# Shaping a minibinder against a Hungatella cupin protein

The target is a cupin type-1 domain-containing protein from Hungatella, possibly a single domain of it: MKTVVIEDIRPDNDYGLIVQMPEEGNVYQDDYFYWKGSLIPACFQTNRISTGTMKTWHRDPVFQKLEFHEDYEKFVFLTGTALFPVADTRDGAVCDESFRVLRVSPGTEVLVPPGKAHFMPVAEGDEPVRITVVCPEMPFYHVFLSEAVRAEAKE

The starting design is an 83-residue minibinder: MKPMSPDELIRELARALMKLKEEGDSEDEIRAVINQWMPDSEADEVMELLREAGDEEELYELLREEFGDNAEEILSYYFVRPR

Co-folded model of the target and the binder:
């Protein structure tokens, strides 16, 4: 099985994700409420949008099965440190050499474009990962790395 | 583009797991891969079938017998669908 080094997610990246870091956003706060506005709006191909809540637990960060969609998917990371697998696709197949595992901290927003392969993150530590997902109801397509890949922390 | 058929799903699973077994990867690592497809309770059964199988084709037949026509619902249902 292959190994990749875990990378911290970056807003300026070459793996095709649109990212807002936890310290970014349009903040308004007074003695009644706090608001932090997103800087990365989603433009969906449809006006029928749904939300989901995802919770994942710690397990070995080994991946082979991925999925992609035909529209954007917005992930709002709420708790835990996530290990998020991503890869490019071409003609409905994964590009093995593009595969990465990204460490994502709570408060991060990620917009996953159509055709970007990904999968449910695993939790790096003992705190479960919680994510709000916003997307259309849409099909998912399975794609597979040619072999399983383990993610390892940088020494 | 259309979803994979039950047969295609079983083929991909058999291929992935037999490769891991032949490479001598740990049972914990193999289970992590199986859990991308199914919860722990069903993963236990698949681990037993993997231990029995001598090659990929035998594993495919054992998995096909285990899941039958329900493979799409069981193996692909694990994410991104409303419950």
């Amino acid at each position: 099985m292959k190994t990749v080094v875990i990378e911290d997610i970056r807003p300026d990246n070459d793996y095709g994700l649109i990212v807002q870091m936890p310290e970014e956003g349009n903040v308004y706060q007074d003695d009644y409420f706090y608001w932090k506005g997103s800087l990365i709006p989603a433009c969906f191909q449809t006006n029928r949008i749904s939300t989901g809540t995802m919770k994942t637990w710690h397990r070995d960060p080994v991946f082979q099965k991925l999925e992609f969609h035909e529209d954007y998917e917005k992930f709002v990371f709420l708790t835990g440190t996530a290990l998020f697998p991503v890869a490019d696709t071409r003609d409905g197949a994964v590009c093995d050499e593009s595969f990465r595992v990204l460490r994502v901290s709570p408060g991060t927003e990620v917009l996953v474009p159509p055709g970007k392969a990904h999968f449910m993150p695993v939790a790096e530590g003992d705190e479960p990962v919680r994510i709000t997902v916003v997307c259309p109801e849409m099909p998912f397509y399975h794609v597979f790395l040619s072999e399983a890949v383990r993610a390892e922390a940088k020494e | 583009m259309k979803p994979m058929s039950p047969d295609e799903l079983i083929r991909e699973l058999a291929r992935a797991l037999m490769k891991l077994k032949e490479e001598g990867d740990s049972e914990d690592e193999i289970r992590a891969v199986i859990n991308q497809w199914m919860p722990d309770s069903e993963a236990d059964e698949v681990m037993e079938l993997l231990r029995e199988a001598g090659d990929e084709e035998e594993l495919y037949e054992l998995l096909r017998e285990e899941f039958g026509d329900n493979a799409e619902e069981i193996l692909s249902y694990y994410f991104v669908r409303p419950r």

The target's site spans strands and loops. It includes the stretch from R59 to F68, the pair F119 and M120, and an aromatic-rich segment from E137 to R150. Every structure and outcome here comes from a computer's prediction of the interface, and none is measured in a laboratory. Each trial alters the working design, meaning the best one so far, and every change is to the binder.

## Trial 1

Q: What does D25->E + Q36->D do? Binder D25, in a loop, rests against target M1. Binder Q36, in helix 2, contacts target F63, K65 and F119 and hydrogen-bonds to the target backbone at Q64 and K65.

A: Predicted binding is reduced, and the starting design stays. No reliable pose emerges. Aspartate cannot donate hydrogen bonds as glutamine's amide does, a plausible cause, though neither change is tested alone.

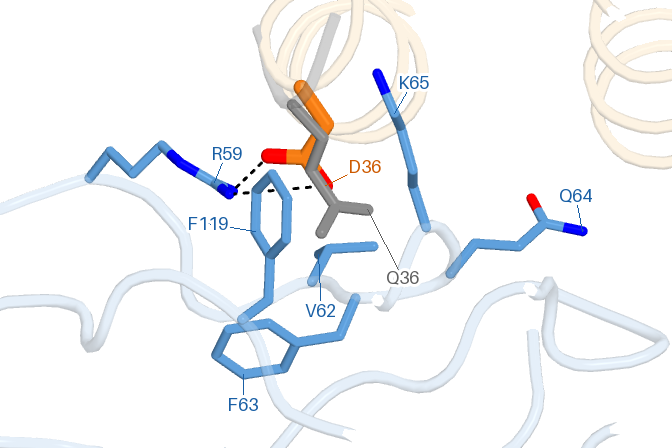
Q36->D, with the old side chain gray, the new one orange, and target residues including F63, Q64 and K65 blue. Throughout, dashed lines are the polar contacts of just the one model drawn; only those that persist from model to model count as bonds in the text.

## Trial 2

Q: Binder L20, in helix 1, grazes target M1 and A148, while binder D25 lies on target M1. How does L20->V + D25->L fare?

A: Predicted binding is essentially unchanged, and the pair is not kept. Binder V20 remains peripheral and L25 still meets target M1. Elsewhere, the binder gains polar contacts with target R59 and loses a hydrogen bond to target K65. Both positions seem tolerant.

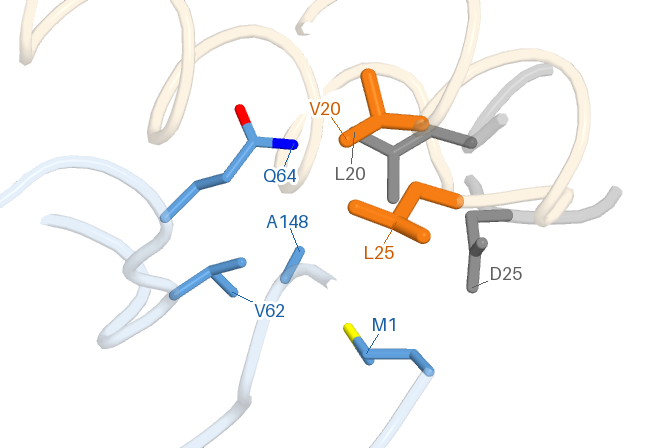
L20->V + D25->L beside target M1, V62, Q64 and A148.

## Trial 3

Q: Binder Q36 bonds to the target backbone, and binder S76, in helix 5, touches target F140. What follows from Q36->F + S76->F?

A: Computed binding goes down sharply, so both are discarded. The binder cannot be placed with confidence. Phenylalanine removes the amide at position 36, and either new ring might crowd the interface.

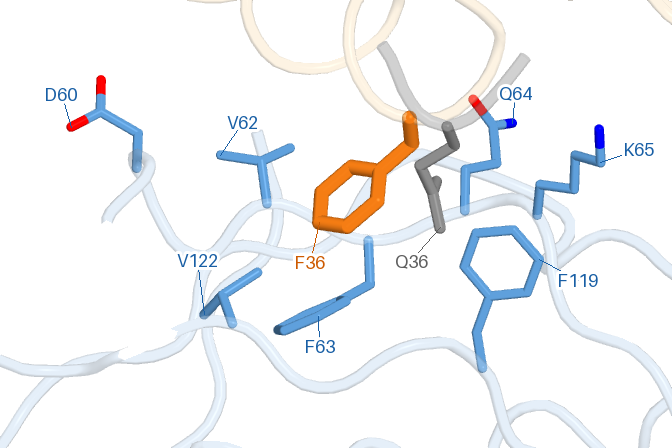
Q36->F among target residues including F63, K65 and F119.

## Trial 4

Q: Binder K19, in helix 1, brushes target S146 and E147, while binder Q36 bonds to target Q64 and K65. What about K19->R + Q36->D?

A: The pair is predicted to impair binding and is dropped. Its placement is uncertain. Arginine preserves the charge at position 19, and the outcome resembles trial 1, so the shared aspartate is the likelier cause.

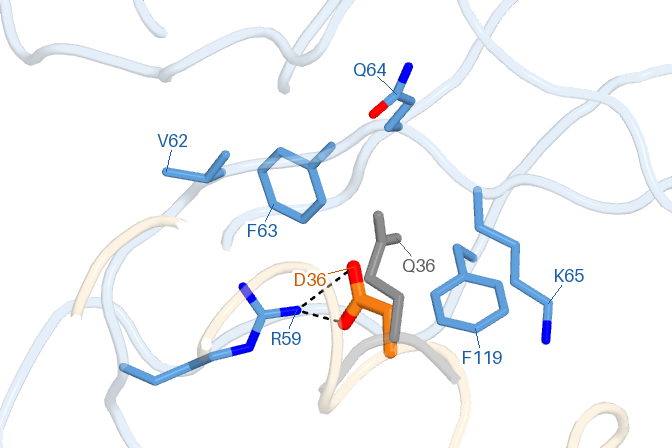
Q36->D near target V62, F63, Q64 and K65.

## Trial 5

Q: Binder E29, in helix 2, touches target M1 and forms a salt bridge with target R150. Binder Q36 sits against target F63, K65 and F119. What does E29->Q + Q36->G give?

A: Predicted binding is greatly reduced, and neither change stays. There is no dependable pose to inspect. Glutamine gives up the charge, while glycine removes a side chain and tends to loosen helices, so either could contribute.

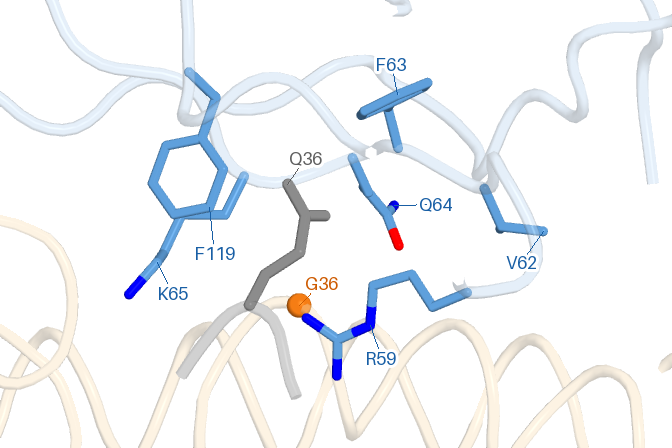
Q36->G alongside target F63, Q64, K65 and F119.

## Trial 6

Q: Binder A32 touches target V62, a helical turn from where binder Q36 bonds to the target backbone. How does A32->E + Q36->M turn out?

A: Computed binding goes far down, and the pair is set aside. The pose is unresolved. Methionine roughly matches glutamine's length but lacks its amide, and glutamate may fit poorly against a nonpolar valine.

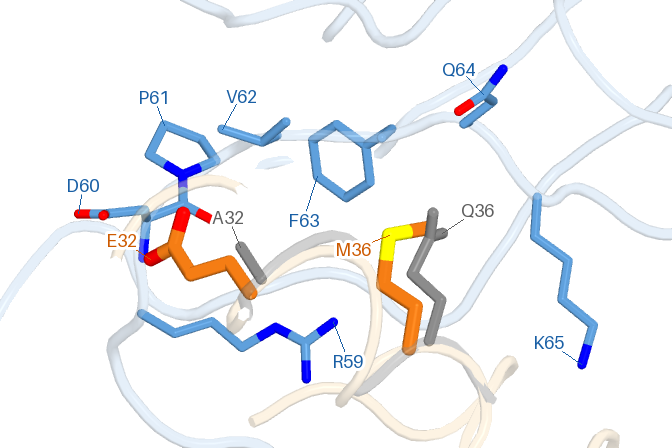
A32->E + Q36->M, overlaid on the earlier design's pose, with target R59 through K65.

## Trial 7

Q: Binder E12, in helix 1, leans on target F144. Binder V33, in helix 2, only skims target V62, Q64 and A148. What is the effect of E12->M + V33->I?

A: These changes are predicted to impair binding severely and are rejected. No trustworthy pose is available to explain why. Isoleucine's extra carbon may crowd helix 2, but methionine could also be responsible.

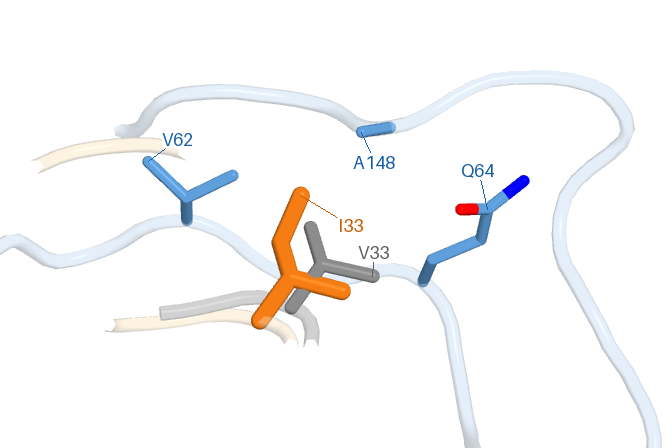
V33->I with target V62, Q64 and A148.

## Trial 8

Q: Binder E12 and S76 touch target F144 and F140, respectively. What happens with E12->A + S76->A?

A: Predicted binding is about unchanged, so the working design stands. Binder A12 still reaches target F144, binder A76 makes only glancing contact, and binder V33 settles against target A148. Neither glutamate's charge nor serine's hydroxyl appears essential.

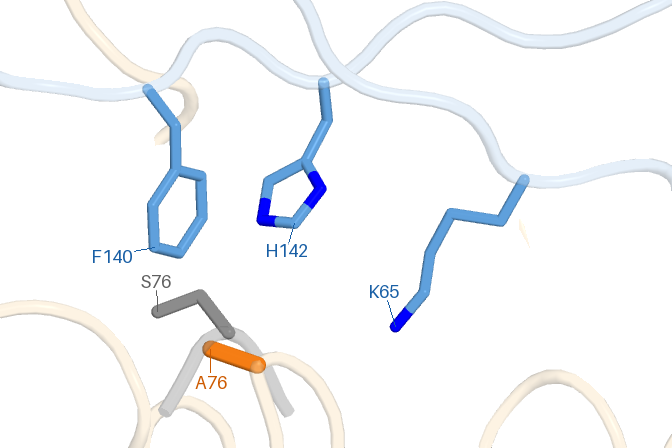
S76->A near target K65, F140 and H142.

## Trial 9

Q: In helix 1, binder K19 lightly touches target S146 and E147, and binder E23 lies near that same negative E147. What comes of K19->N + E23->Y?

A: Computed binding goes down, and both are dropped. Neither new residue holds a lasting target contact. Despite gains elsewhere, binder E29 loses its salt bridge and binder F79 leaves target F140. These losses may outweigh any relief of charge repulsion.

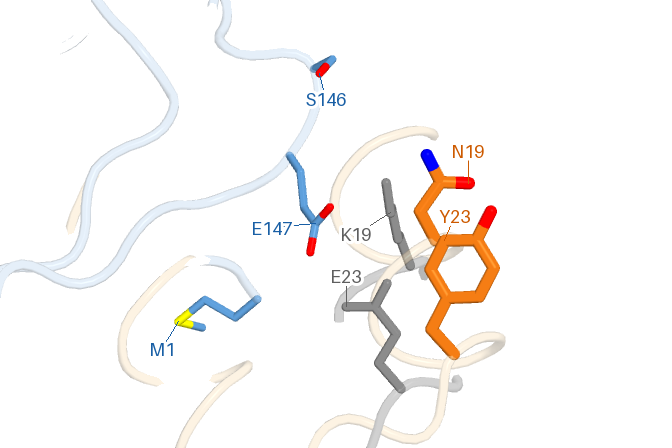
K19->N + E23->Y with target M1, S146 and E147.

## Trial 10

Q: Binder V33 grazes target V62, Q64 and A148, while binder Q36 bonds to the target backbone. How does V33->I + Q36->E compare?

A: Predicted binding is heavily reduced, and the working design remains. The variant finds no convincing placement. Glutamate keeps glutamine's shape but loses its hydrogen-bond donor. Isoleucine also appears in trial 7, however, so both changes are suspects.

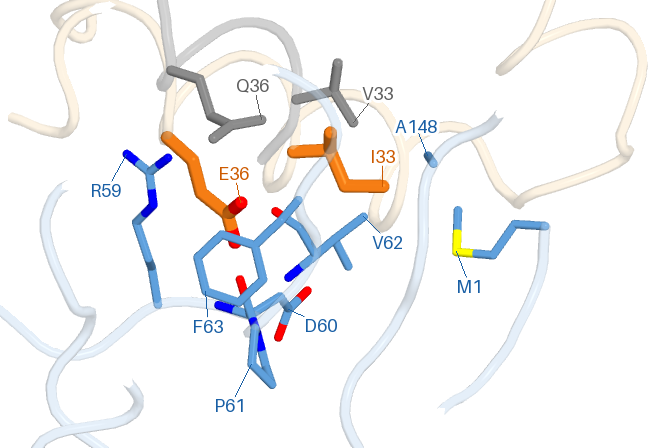
V33->I + Q36->E, overlaid on the earlier design's pose, with target residues including V62, F63 and A148.

## Trial 11

Q: Binder Q36 bonds to target Q64 and K65, and binder F79, in the C-terminal loop, lies against target M120 and F140. What does Q36->N + F79->D do?

A: Predicted binding is greatly improved, and this becomes the working design. Binder N36 keeps the hydrogen bonds to the target backbone, suggesting that the amide matters more than its reach. Binder D79 touches target F140 and hydrogen-bonds to target H142, though it sits near the like charge of target E67. Binder R81 gains salt bridges to target E67 and E73, perhaps offsetting that repulsion. Neither change can take sole credit.

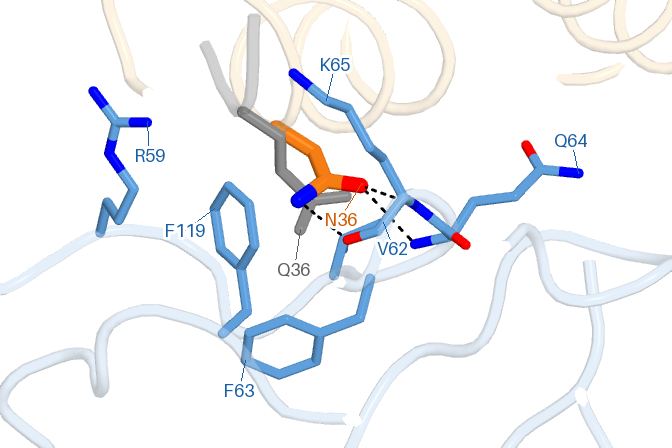
Q36->N beside target F63, Q64, K65 and F119.

## Trial 12

Q: Binder W37, in helix 2, contacts target K65 and F144. Binder R83, at the chain's end, bonds through its backbone to target S50 and pairs with target E137. What about W37->F + R83->H?

A: The pair is predicted to impair binding and is not adopted. Binder F37 keeps the same partners, but H83 has no persistent contact, and binder M4 leaves target H142. The smaller ring or the lost terminal contacts could account for this.

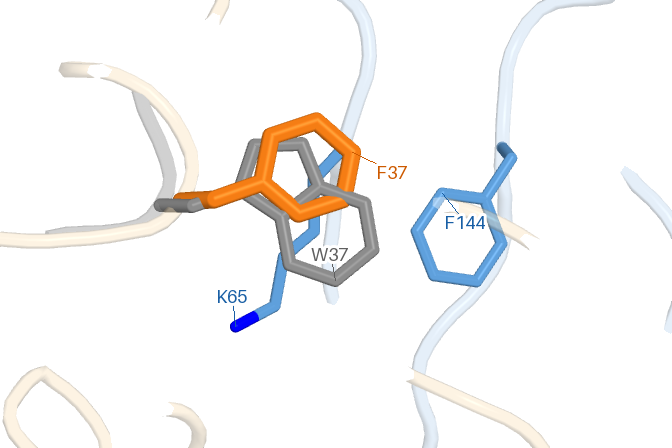
W37->F with target K65 and F144.

## Trial 13

Q: Binder K2, in the N-terminal loop, just reaches target Y141, and binder L75, in helix 5, brushes target K65. What results from K2->W + L75->W?

A: Computed binding goes down steeply, so neither is kept. Binder W2 remains marginal, and W75 gains a backbone hydrogen bond to target K65. These contacts do not explain the drop.

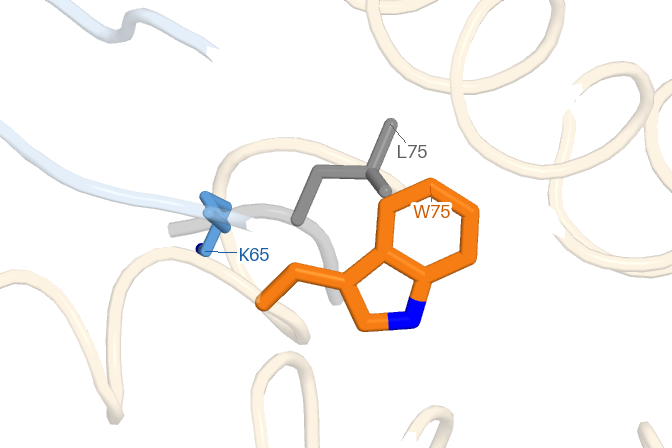
L75->W next to target K65.

## Trial 14

Q: Binder K19 now rests on target E147, and binder Y78, in the C-terminal loop, on target F119 and M120. How does K19->P + Y78->K fare?

A: Predicted binding is strongly reduced, and the pair is discarded. The pose shifts, binder P19 loses steady contact, and K78 moves onto target F140. Binder D79 loses its hold on target F140 and H142. Proline may disrupt helix 1, and lysine is probably a poor substitute for a ring on a nonpolar patch.

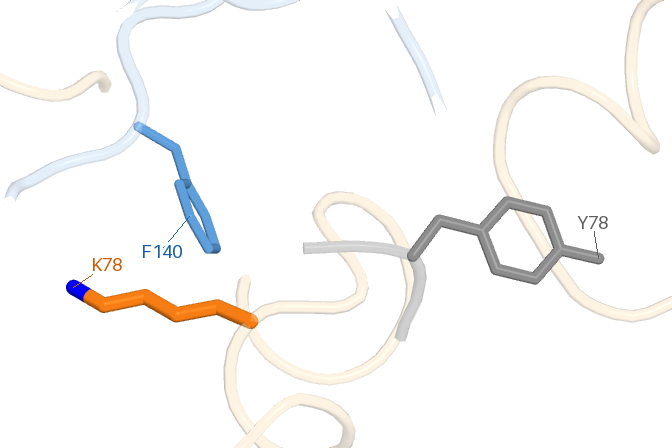
Y78->K near target F140, with the old binder overlaid on the new pose.

## Trial 15

Q: Binder W37 meets target K65 and F144, while binder P82, in the C-terminal loop, nestles against target S50, T51 and C135. What does W37->S + P82->M give?

A: Together they are predicted to impair binding greatly, and both are dropped. Binder S37 only grazes target K65, and binder M82 only grazes target V133. Binder M4 also loses target H142 and F144. Poorer packing in both regions is the likely cause.

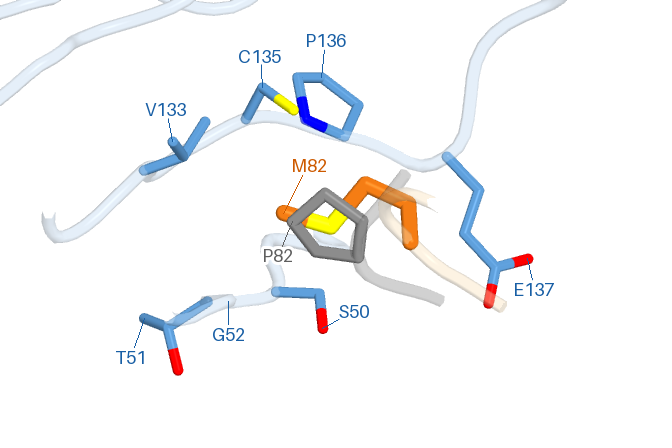
P82->M with target residues including S50, T51, V133 and C135.

## Trial 16

Q: Binder P3, in the N-terminal loop, touches target Y141. Binder R15, in helix 1, hydrogen-bonds to the backbone of target S146. What follows from P3->Q + R15->K?

A: Computed binding goes up, and both changes join the working design. Binder Q3 contacts target P139 and Y141 and hydrogen-bonds to the backbone of target F140, which proline's side chain cannot do. Binder K15 has no stable contact, and R81 loses its salt bridges. Glutamine is the more plausible source of the gain, though it is not tested alone.

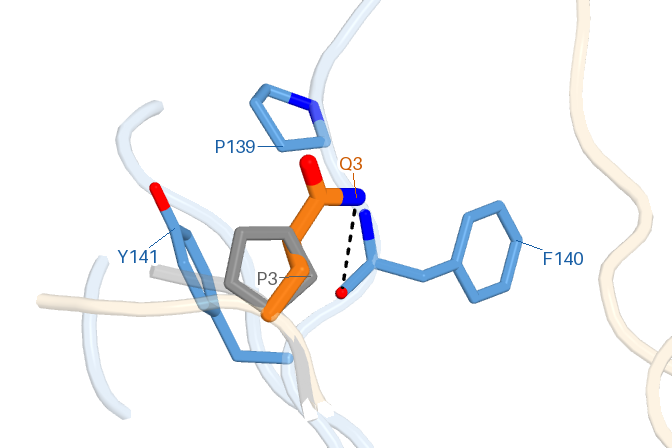
P3->Q beside target P139, F140 and Y141.

## Trial 17

Q: Binder E29 touches target M1 and pairs with target R150, while binder P82 sits on target S50, T51 and C135. What happens with E29->Y + P82->Q?

A: Predicted binding is sharply reduced, so the working design stays. Binder Y29 contacts target M1, V62 and R150 and bonds to the backbone of target A148, but cannot form the salt bridge. Binder Q82 trades proline's partners for target P139. Losing the charge pair, proline's rigid fit, or both probably outweighs the new contacts.

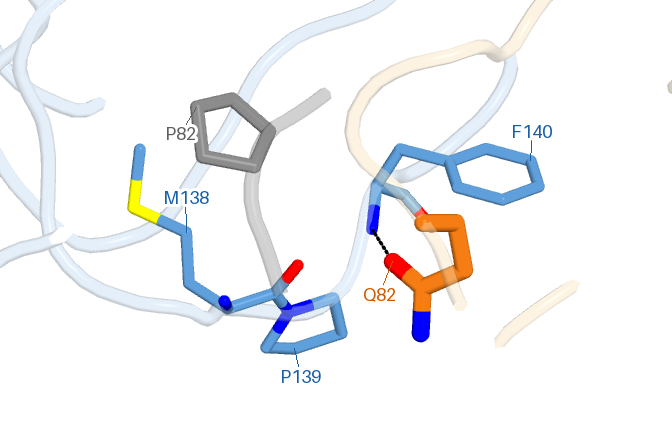
P82->Q near target M138, P139 and F140, with the old binder overlaid on the new pose.

## Trial 18

Q: Binder W37 still contacts target K65 and F144, and binder R83 now has just its backbone hydrogen bond to target S50. What does W37->F + R83->H do in this setting?

A: Computed binding goes down again, and the pair is rejected. Both new residues preserve those contacts, and binder L20 gains target M1, so the contacts offer no clear explanation. With no terminal salt bridge to lose this time, the smaller ring at position 37 is a reasonable but unproven suspect.

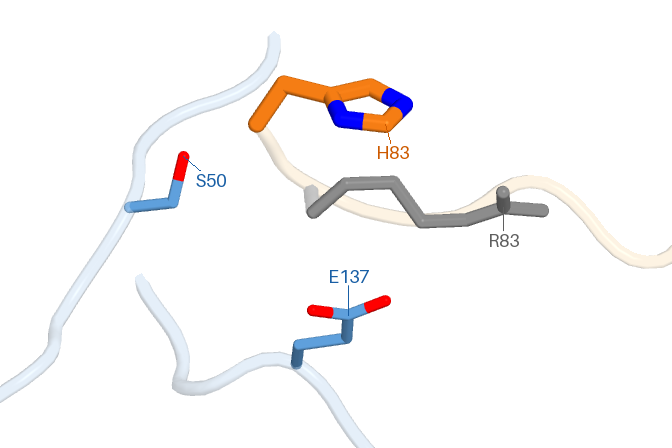
R83->H with target S50 and E137.

## The resulting design

The best design overall carries P3->Q + R15->K + Q36->N + F79->D: MKQMSPDELIRELAKALMKLKEEGDSEDEIRAVINNWMPDSEADEVMELLREAGDEEELYELLREEFGDNAEEILSYYDVRPR

Its predicted binding is greatly improved over the start, and its interface is modelled with confidence.

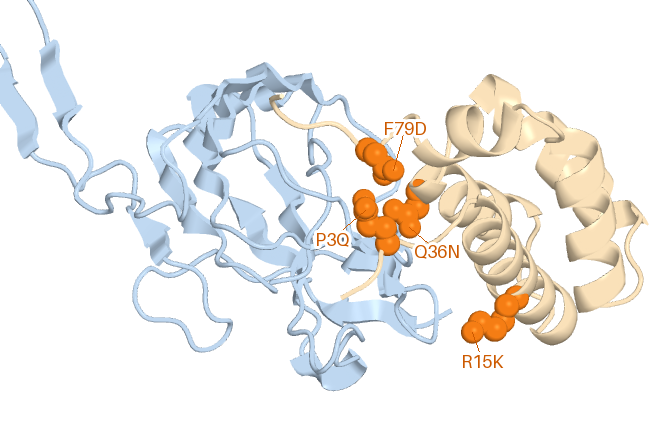
The whole final complex, with the target pale blue, the binder pale orange, and side chains that differ from the start as orange spheres.

## What this target wants from a binder

In helix 2, the predictions favor an amide at binder position 36, asparagine in the best design, bonding to the backbone of target Q64 and K65. They also favor tryptophan at 37 against target K65 and F144, and glutamate at 29 opposite target R150.

The binder's ends extend the modelled interface. Glutamine at 3 reaches the backbone of target F140, an aromatic ring at 78 covers target F119 and M120, aspartate at 79 bonds to target H142, and proline at 82 fits against target S50, T51 and C135. Binder positions 12, 20, 25 and 76 tolerate some substitution.

The predictions disfavor acidic or nonpolar residues and glycine at binder position 36, smaller side chains at 37, isoleucine at 33, proline at 19, tryptophans at 2 and 75, and flexible replacements at 82. Because every trial pairs its changes, each preference at a single position remains an inference.